# Mutating a minibinder against a Paludibacterium helix-turn-helix protein

Target, a helix-turn-helix protein from Paludibacterium (possibly one domain of it): MGKAESFYPKICRAAALPLLRVMSGFQDRFRIEKAKLRLSAKDIARQVGVCQQTVYDWLAARQHPRMHHLSSLAALLNVSADYLLYGTHDSQRQQLLQDLSATLPQLSTYQITILLHAALEFRRRERQNP

Starting minibinder: SDAAMTRKILSKLSAGIKAMKADPTPSAIKNAKNAAPDAIMRLEDGDIDDPDALQEMEDLTQELVELIQAN

Backbone model:
Amino acid sequence: MGKAESFYPKICRAAALPLLRVMSGFQDRFRIEKAKLRLSAKDIARQVGVCQQTVYDWLAARQHPRMHHLSSLAALLNVSADYLLYGTHDSQRQQLLQDLSATLPQLSTYQITILLHAALEFRRRERQNP
Amino acid sequence: SDAAMTRKILSKLSAGIKAMKADPTPSAIKNAKNAAPDAIMRLEDGDIDDPDALQEMEDLTQELVELIQAN
Repeated sequence: MGKAESFYPKICRAAALPLLRVMSGFQDRFRIEKAKLRLSAKDIARQVGVCQQTVYDWLAARQHPRMHHLSSLAALLNVSADYLLYGTHDSQRQQLLQDLSATLPQLSTYQITILLHAALEFRRRERQNP
Repeated sequence: SDAAMTRKILSKLSAGIKAMKADPTPSAIKNAKNAAPDAIMRLEDGDIDDPDALQEMEDLTQELVELIQAN
């Protein structure tokens, strides 16, 4: 908090914020979660296995992490990859759940039974390997 | 790698300031807008141990931001 407070008043007065590119949801969420954990770009680079400039490129939206690095980044930030990619835990998930709710009544009992068994197996695996 | 990254960022800031003072062409403005975010993020992380380098980065970043806003 002290270093960020000391830096932010001098540079982050309204004058500095327009210099950051318009952030996609990913960059905004990445920056927020990084700040919550007080991780530096150097810390992230070391733990994900990339160079520090690559982390800066991700944060500035000059590059997007590939799926392998995205998974490591999500684990490091203690969030899901879905959150980083799609936003709040509810926005994309809620739409998918609504689509399922609208679709399931149109399926036969047999088809619903197959989907239920698959869903229960995914849930069992998730509990064993969270 | 810390000292090298810090020196790289300081060099980009200095070049951006020099170009913007000479002639703020669209290219100079674009380069300045690319250099300032890296410095801001480096300063935000707070991992610059050399107090002279830290002060220089703060001063150059502030100057470059002001030049960008003036144009």

The site centres on target Q52, Q53, Y56 and L59, flanked by basic R31, K34, K42 and R62. Binder helices 1 and 2 cover this surface, while helix 3 reaches target A15 and L19.

All structures and binding effects here, however plausible, are computed, not measured. Each step mutates the incumbent, the best design so far.

## K8R/L54Q

Binder K8 hydrogen-bonds to target Q53; binder L54 has no stable contact. The prediction for this pair: probably a neutral change. R8 drops the bond, while binder Q54 and E58 meet target K3 and F7, perhaps compensating. The incumbent stays.

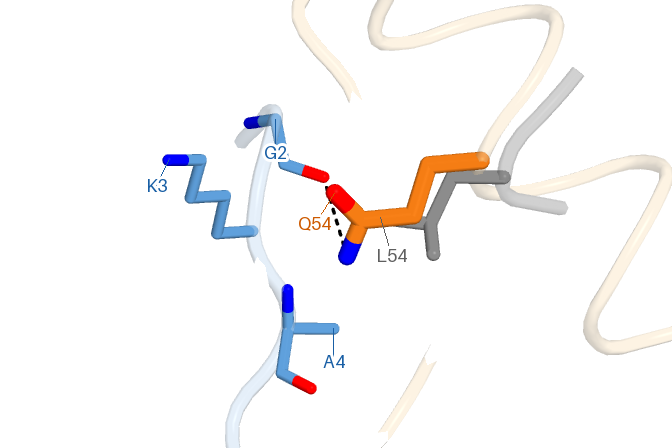
L54Q near target K3, with the old side chain gray, the new one orange and target residues blue. Throughout, dashed lines are the polar contacts of just the one model drawn; some don't hold up in repeat predictions, and the text doesn't count them.

## A36L/L43P

In helix 2, A36 grazes target L19 and L43 rests on target F7. When it comes to A36L/L43P, predicted binding gets far worse. No reliable pose emerges, possibly because proline disrupts the helix, and both mutations are dropped.

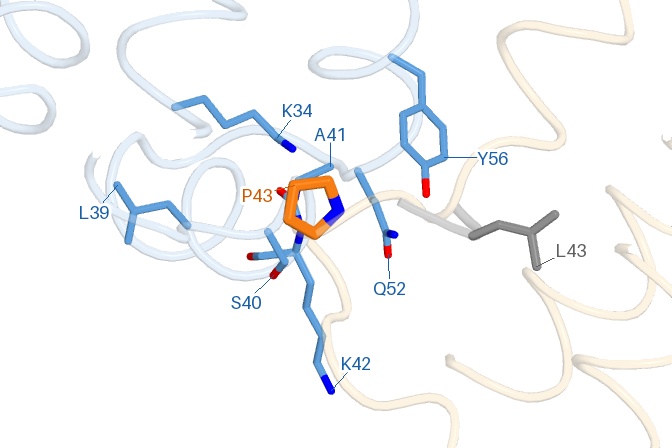
L43P overlaid on the earlier pose, with target K34, S40 and Y56.

## E44I/V65M

Binder E44 hydrogen-bonds to target Y8 and forms a salt bridge with R31; binder V65 contacts target A15. With E44I/V65M included, the binder is expected to underperform the incumbent badly. Its placement is uncertain, and it is discarded. Isoleucine cannot make glutamate's polar bonds, though M65 may share the blame.

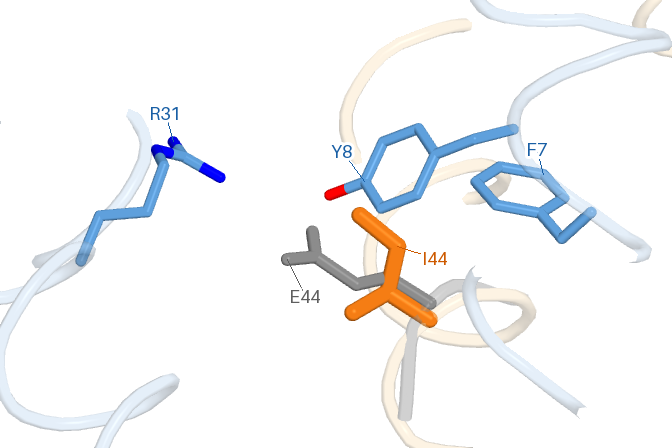
E44I overlaid on the earlier pose, with target F7, Y8 and R31.

## R42Y/E44P/G46S

Binder R42 brushes target Q52 and Y56, E44 engages target Y8 and R31, and loop residue G46 has no partner. If these mutations are engineered in, the target is predicted to find a much looser partner. No convincing complex forms, so none is kept. Proline removes an acid and may also distort helix 2.

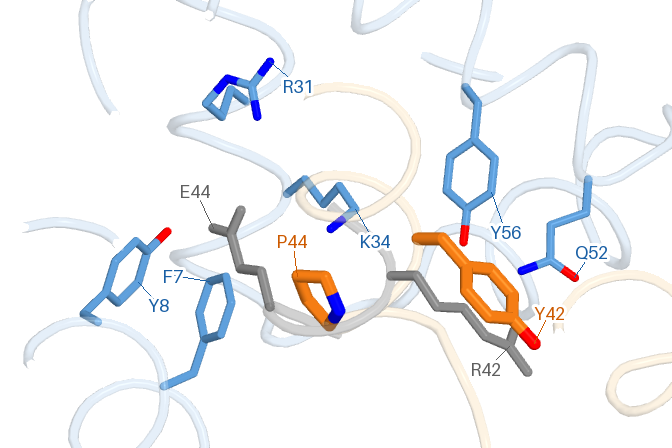
E44P and R42Y overlaid on the earlier pose, with target Y8, R31 and Y56.

## A3S/M41F

Binder A3 is clear of the target, while M41, in helix 2, lies against target Y56 and L59. The prediction: probably a much better binder. F41 keeps those partners and adds R31 and A60. The pose shifts, bringing binder I9 onto target Y56 and binder Q62 onto target I11. S3 touches nothing, so the ring plausibly helps by filling a largely hydrophobic patch, though it is not tested alone. This becomes the incumbent.

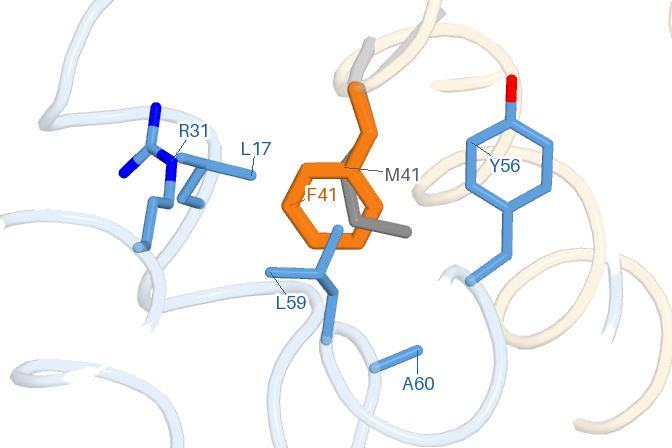
M41F among target R31, Y56, L59 and A60.

## P37E

Binder P37, in helix 2, sits against target L20. With P37E, modelled binding gets better. Glutamate contacts target A60 and forms salt bridges with R21 and R62. Binder K12, K33 and N34 also gain hydrogen bonds, to target Q53, the L20 backbone and R21 respectively. An acid likely suits this arginine-lined edge, and E37 carries forward.

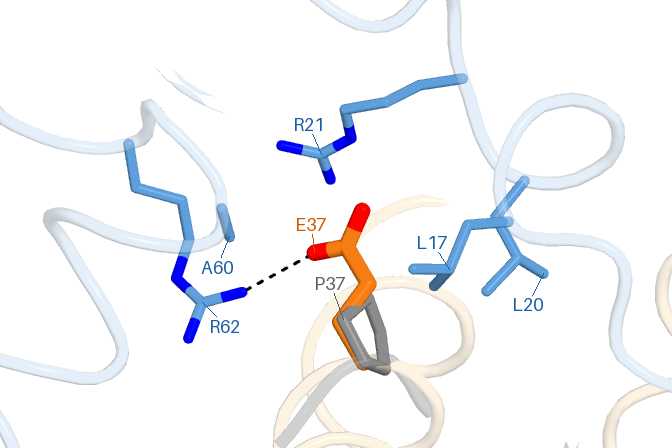
P37E beside target R21, A60 and R62.

## D2P

Binder D2, at the start of helix 1, forms a salt bridge with target K42. With D2P included, the binder is expected to track the incumbent closely. Proline loses the contact, suggesting that this peripheral bridge is dispensable. The incumbent stays.

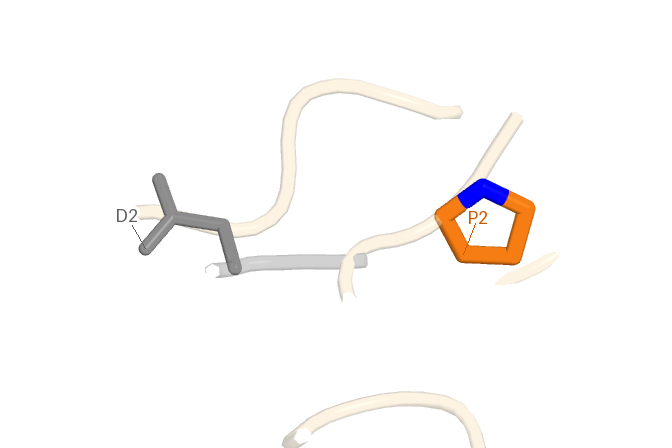
D2P, with the old binder overlaid on the new pose and no target residue close enough to draw.

## Q62M/V65P/Q69M

These helix 3 residues only skim the target: Q62 at K10 and I11, V65 at A14 and L20, Q69 at L19. If all are mutated, the target should find an essentially unchanged partner, by prediction. The pose moves, P65 meets target L19, and binder K33 and I68 leave target L20. Helix 3 seems to contribute little here, and the incumbent stays.

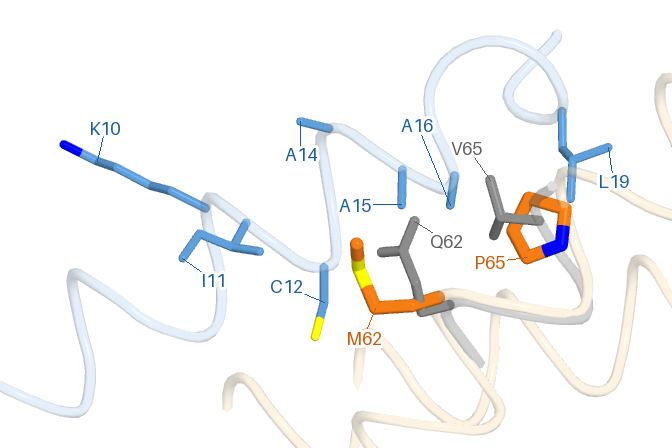
V65P and Q62M near target C12, A14 and L19.

## K33I/D38W

Binder K33 hydrogen-bonds to the target's L20 backbone. Binder D38 hydrogen-bonds to target Q53, leans on Y56 and pairs with R62. The prediction: probably a much worse binder. W38 still presses on Q53 and Y56, but both positions lose their polar bonds, and binder I9 and K12 lose contacts too. Bulk apparently cannot replace those bonds; the pair is rejected.

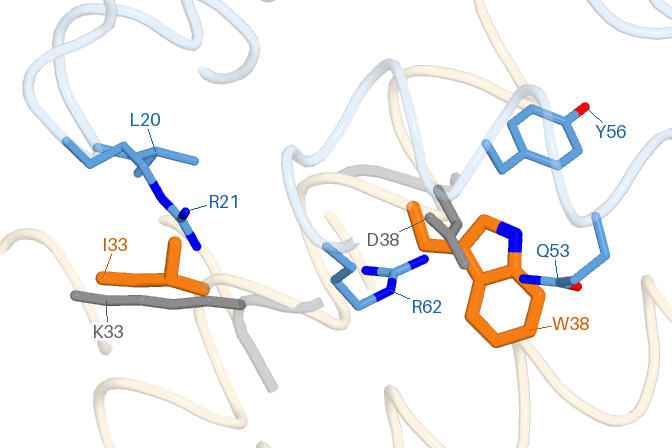
D38W and K33I with target L20, Q53, Y56 and R62.

## N34Y/E44Q/D45M

Binder N34 contacts target R21 and R62, and E44 pairs with target R31. Binder D45 forms a salt bridge with target K34, rests on S40 and hydrogen-bonds to the A41 backbone. For this trio, predicted binding gets far worse. There is no dependable pose, plausibly because acids facing a basic surface are neutralized. The incumbent stays.

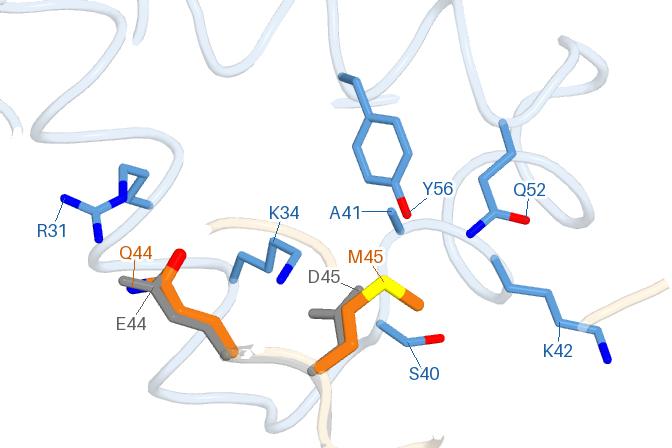
D45M and E44Q overlaid on the earlier pose, with target R31, K34 and A41.

## F41M/R42F/V65I

Binder F41 fills the patch around target Y56 and L59, R42 brushes target Q52 and Y56, and V65 skims target A14 and L20. With these mutations included, the binder is expected to keep pace with the incumbent. M41 gives up target R31 and A60, but F42 settles on Y56 and I65 on A16, perhaps offsetting the loss. Nothing carries forward.

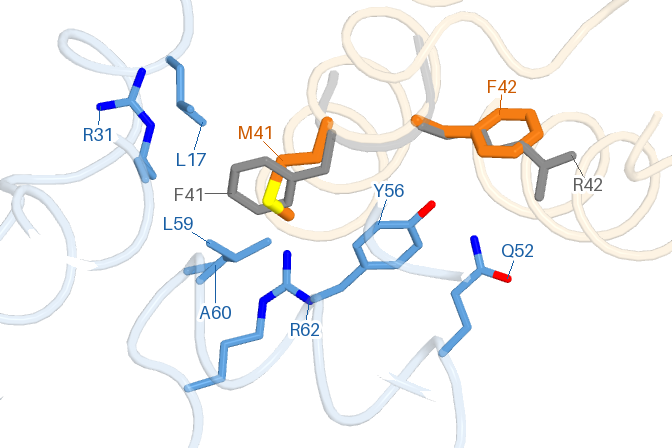
F41M and R42F around target R31, Y56 and L59.

## L43I/D45R/I68L

Binder L43 contacts target I11, D45 engages target K34, S40 and A41, and I68 contacts target L20. If this set is engineered in, the target is predicted to find a far looser partner. The design cannot be placed reliably and is dropped. The other swaps are conservative, so a positive charge facing target K34 is the leading suspect.

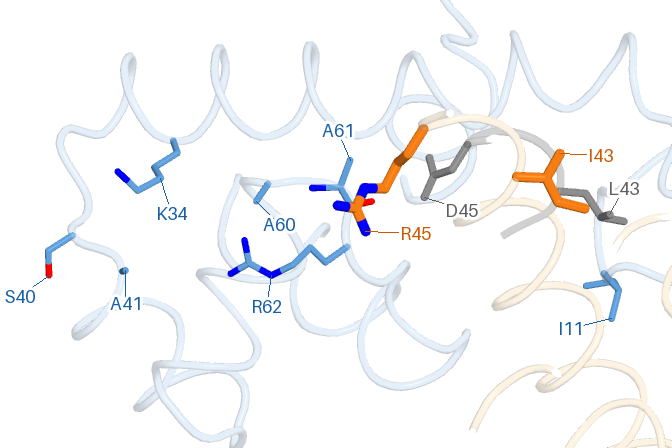
D45R and L43I with target I11, K34, S40 and A41.

## K33R/I40F/E44D

Binder K33 binds the target's L20 backbone, I40 lies on target A15 and L17, and E44 pairs with target R31. The prediction: probably a neutral change. In a shifted pose, R33 bonds to the target's L19 backbone, and F40 spreads over R13, A16, L17 and L20. The shorter D44 loses the salt bridge, which the added packing may balance. The incumbent stays.

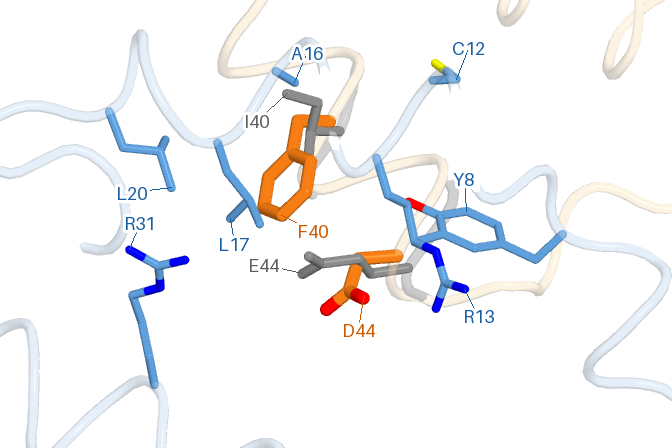
I40F and E44D with target R13, L17, L20 and R31.

## D2S/K8R/R42M

Binder D2 pairs with target K42, K8 grazes target Q53, and R42 brushes target Q52 and Y56. With this combination, modelled binding gets better. All the new side chains touch the target only lightly, so contacts do not explain the gain. Removing R42's charge near a basic surface might help, but no mutation is isolated. This becomes the incumbent.

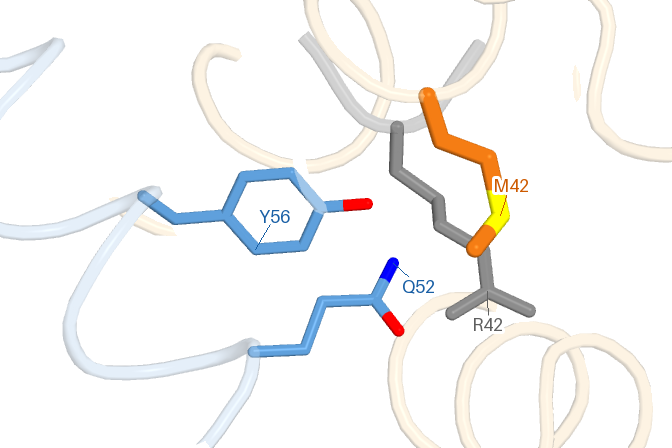
R42M near target Q52 and Y56.

## R8T/D45Q/Q62V

Binder R8 and Q62 graze target Q53 and C12 respectively, while D45 holds target K34, S40 and A41. With these mutations included, the binder is expected to fall far behind the incumbent. It has no trustworthy pose and is discarded. Glutamine remains polar, so the missing charge at position 45 is a likely cause.

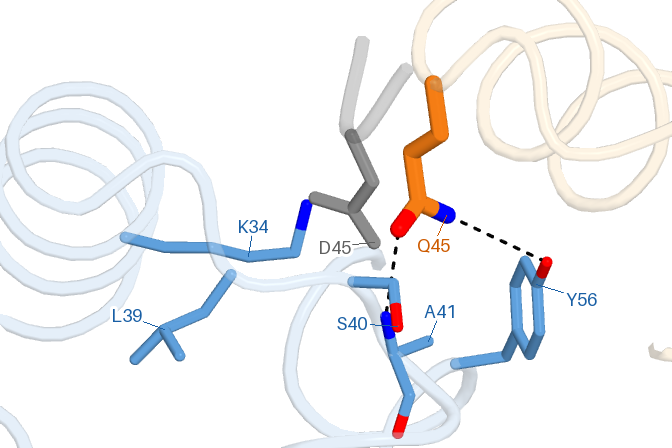
D45Q with target K34, S40 and A41.

## M57I

Binder M57, in helix 3, has no lasting target contact. If M57I is engineered in, the target is predicted to find an equivalent partner. Isoleucine also stays out of the interface, which probably explains the indifference. The incumbent stays.

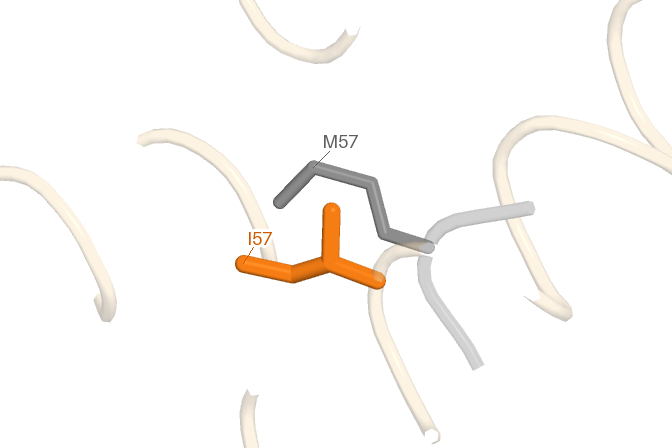
M57I, with no target residue close enough to draw.

## I40V/L43K/D47E

Binder I40 contacts target L17, L43 now has no partner, and loop residue D47 skims target S40, K42 and Q52. The prediction: probably a neutral change. The pose shifts, V40 loses L17, and binder E44 loses target R31. E47 hydrogen-bonds to target S40 and meets K42, but also nears the like-charged target D43. These effects may cancel, and the incumbent stays.

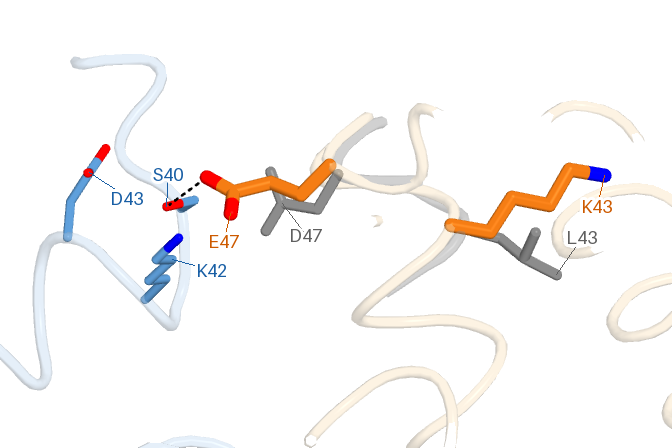
D47E and L43K near target S40, K42 and D43, with the old binder overlaid on the new pose.

## What this target wants

The best design carries D2S/A3S/K8R/P37E/M41F/R42M and is predicted to bind far better than the start, with a confidently modelled interface.

Final sequence: SSSAMTRRILSKLSAGIKAMKADPTPSAIKNAKNAAEDAIFMLEDGDIDDPDALQEMEDLTQELVELIQAN

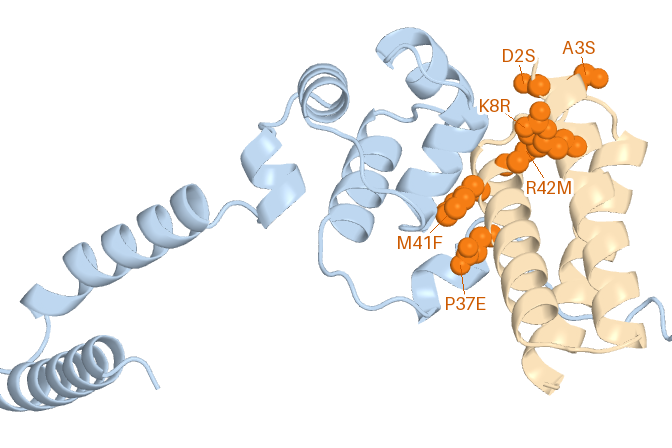
The final complex, with the target pale blue, the binder pale orange and side chains changed from the start as orange spheres.

The predictions favor a hydrophobic centre ringed by acids on binder helix 2. Position 41 suits phenylalanine against target R31, Y56, L59 and A60, although methionine keeps pace alongside F42 and I65. From helix 1, binder M5 and I9 also cover target Y56, while K12 hydrogen-bonds to target Q53.

Binder E37 and D38 pair with target R62, supported by binder N34. Binder D45 pairs with target K34, and every variant replacing it fares far worse in prediction, though each carries other mutations. Position 44 also appears to prefer an acid, even though its salt bridge to target R31 can be spared.

Binder positions 2, 40 and 57 look tolerant. The predictions argue against neutralizing or reversing the acids at 38, 44 and 45, and against proline at 43 or 44.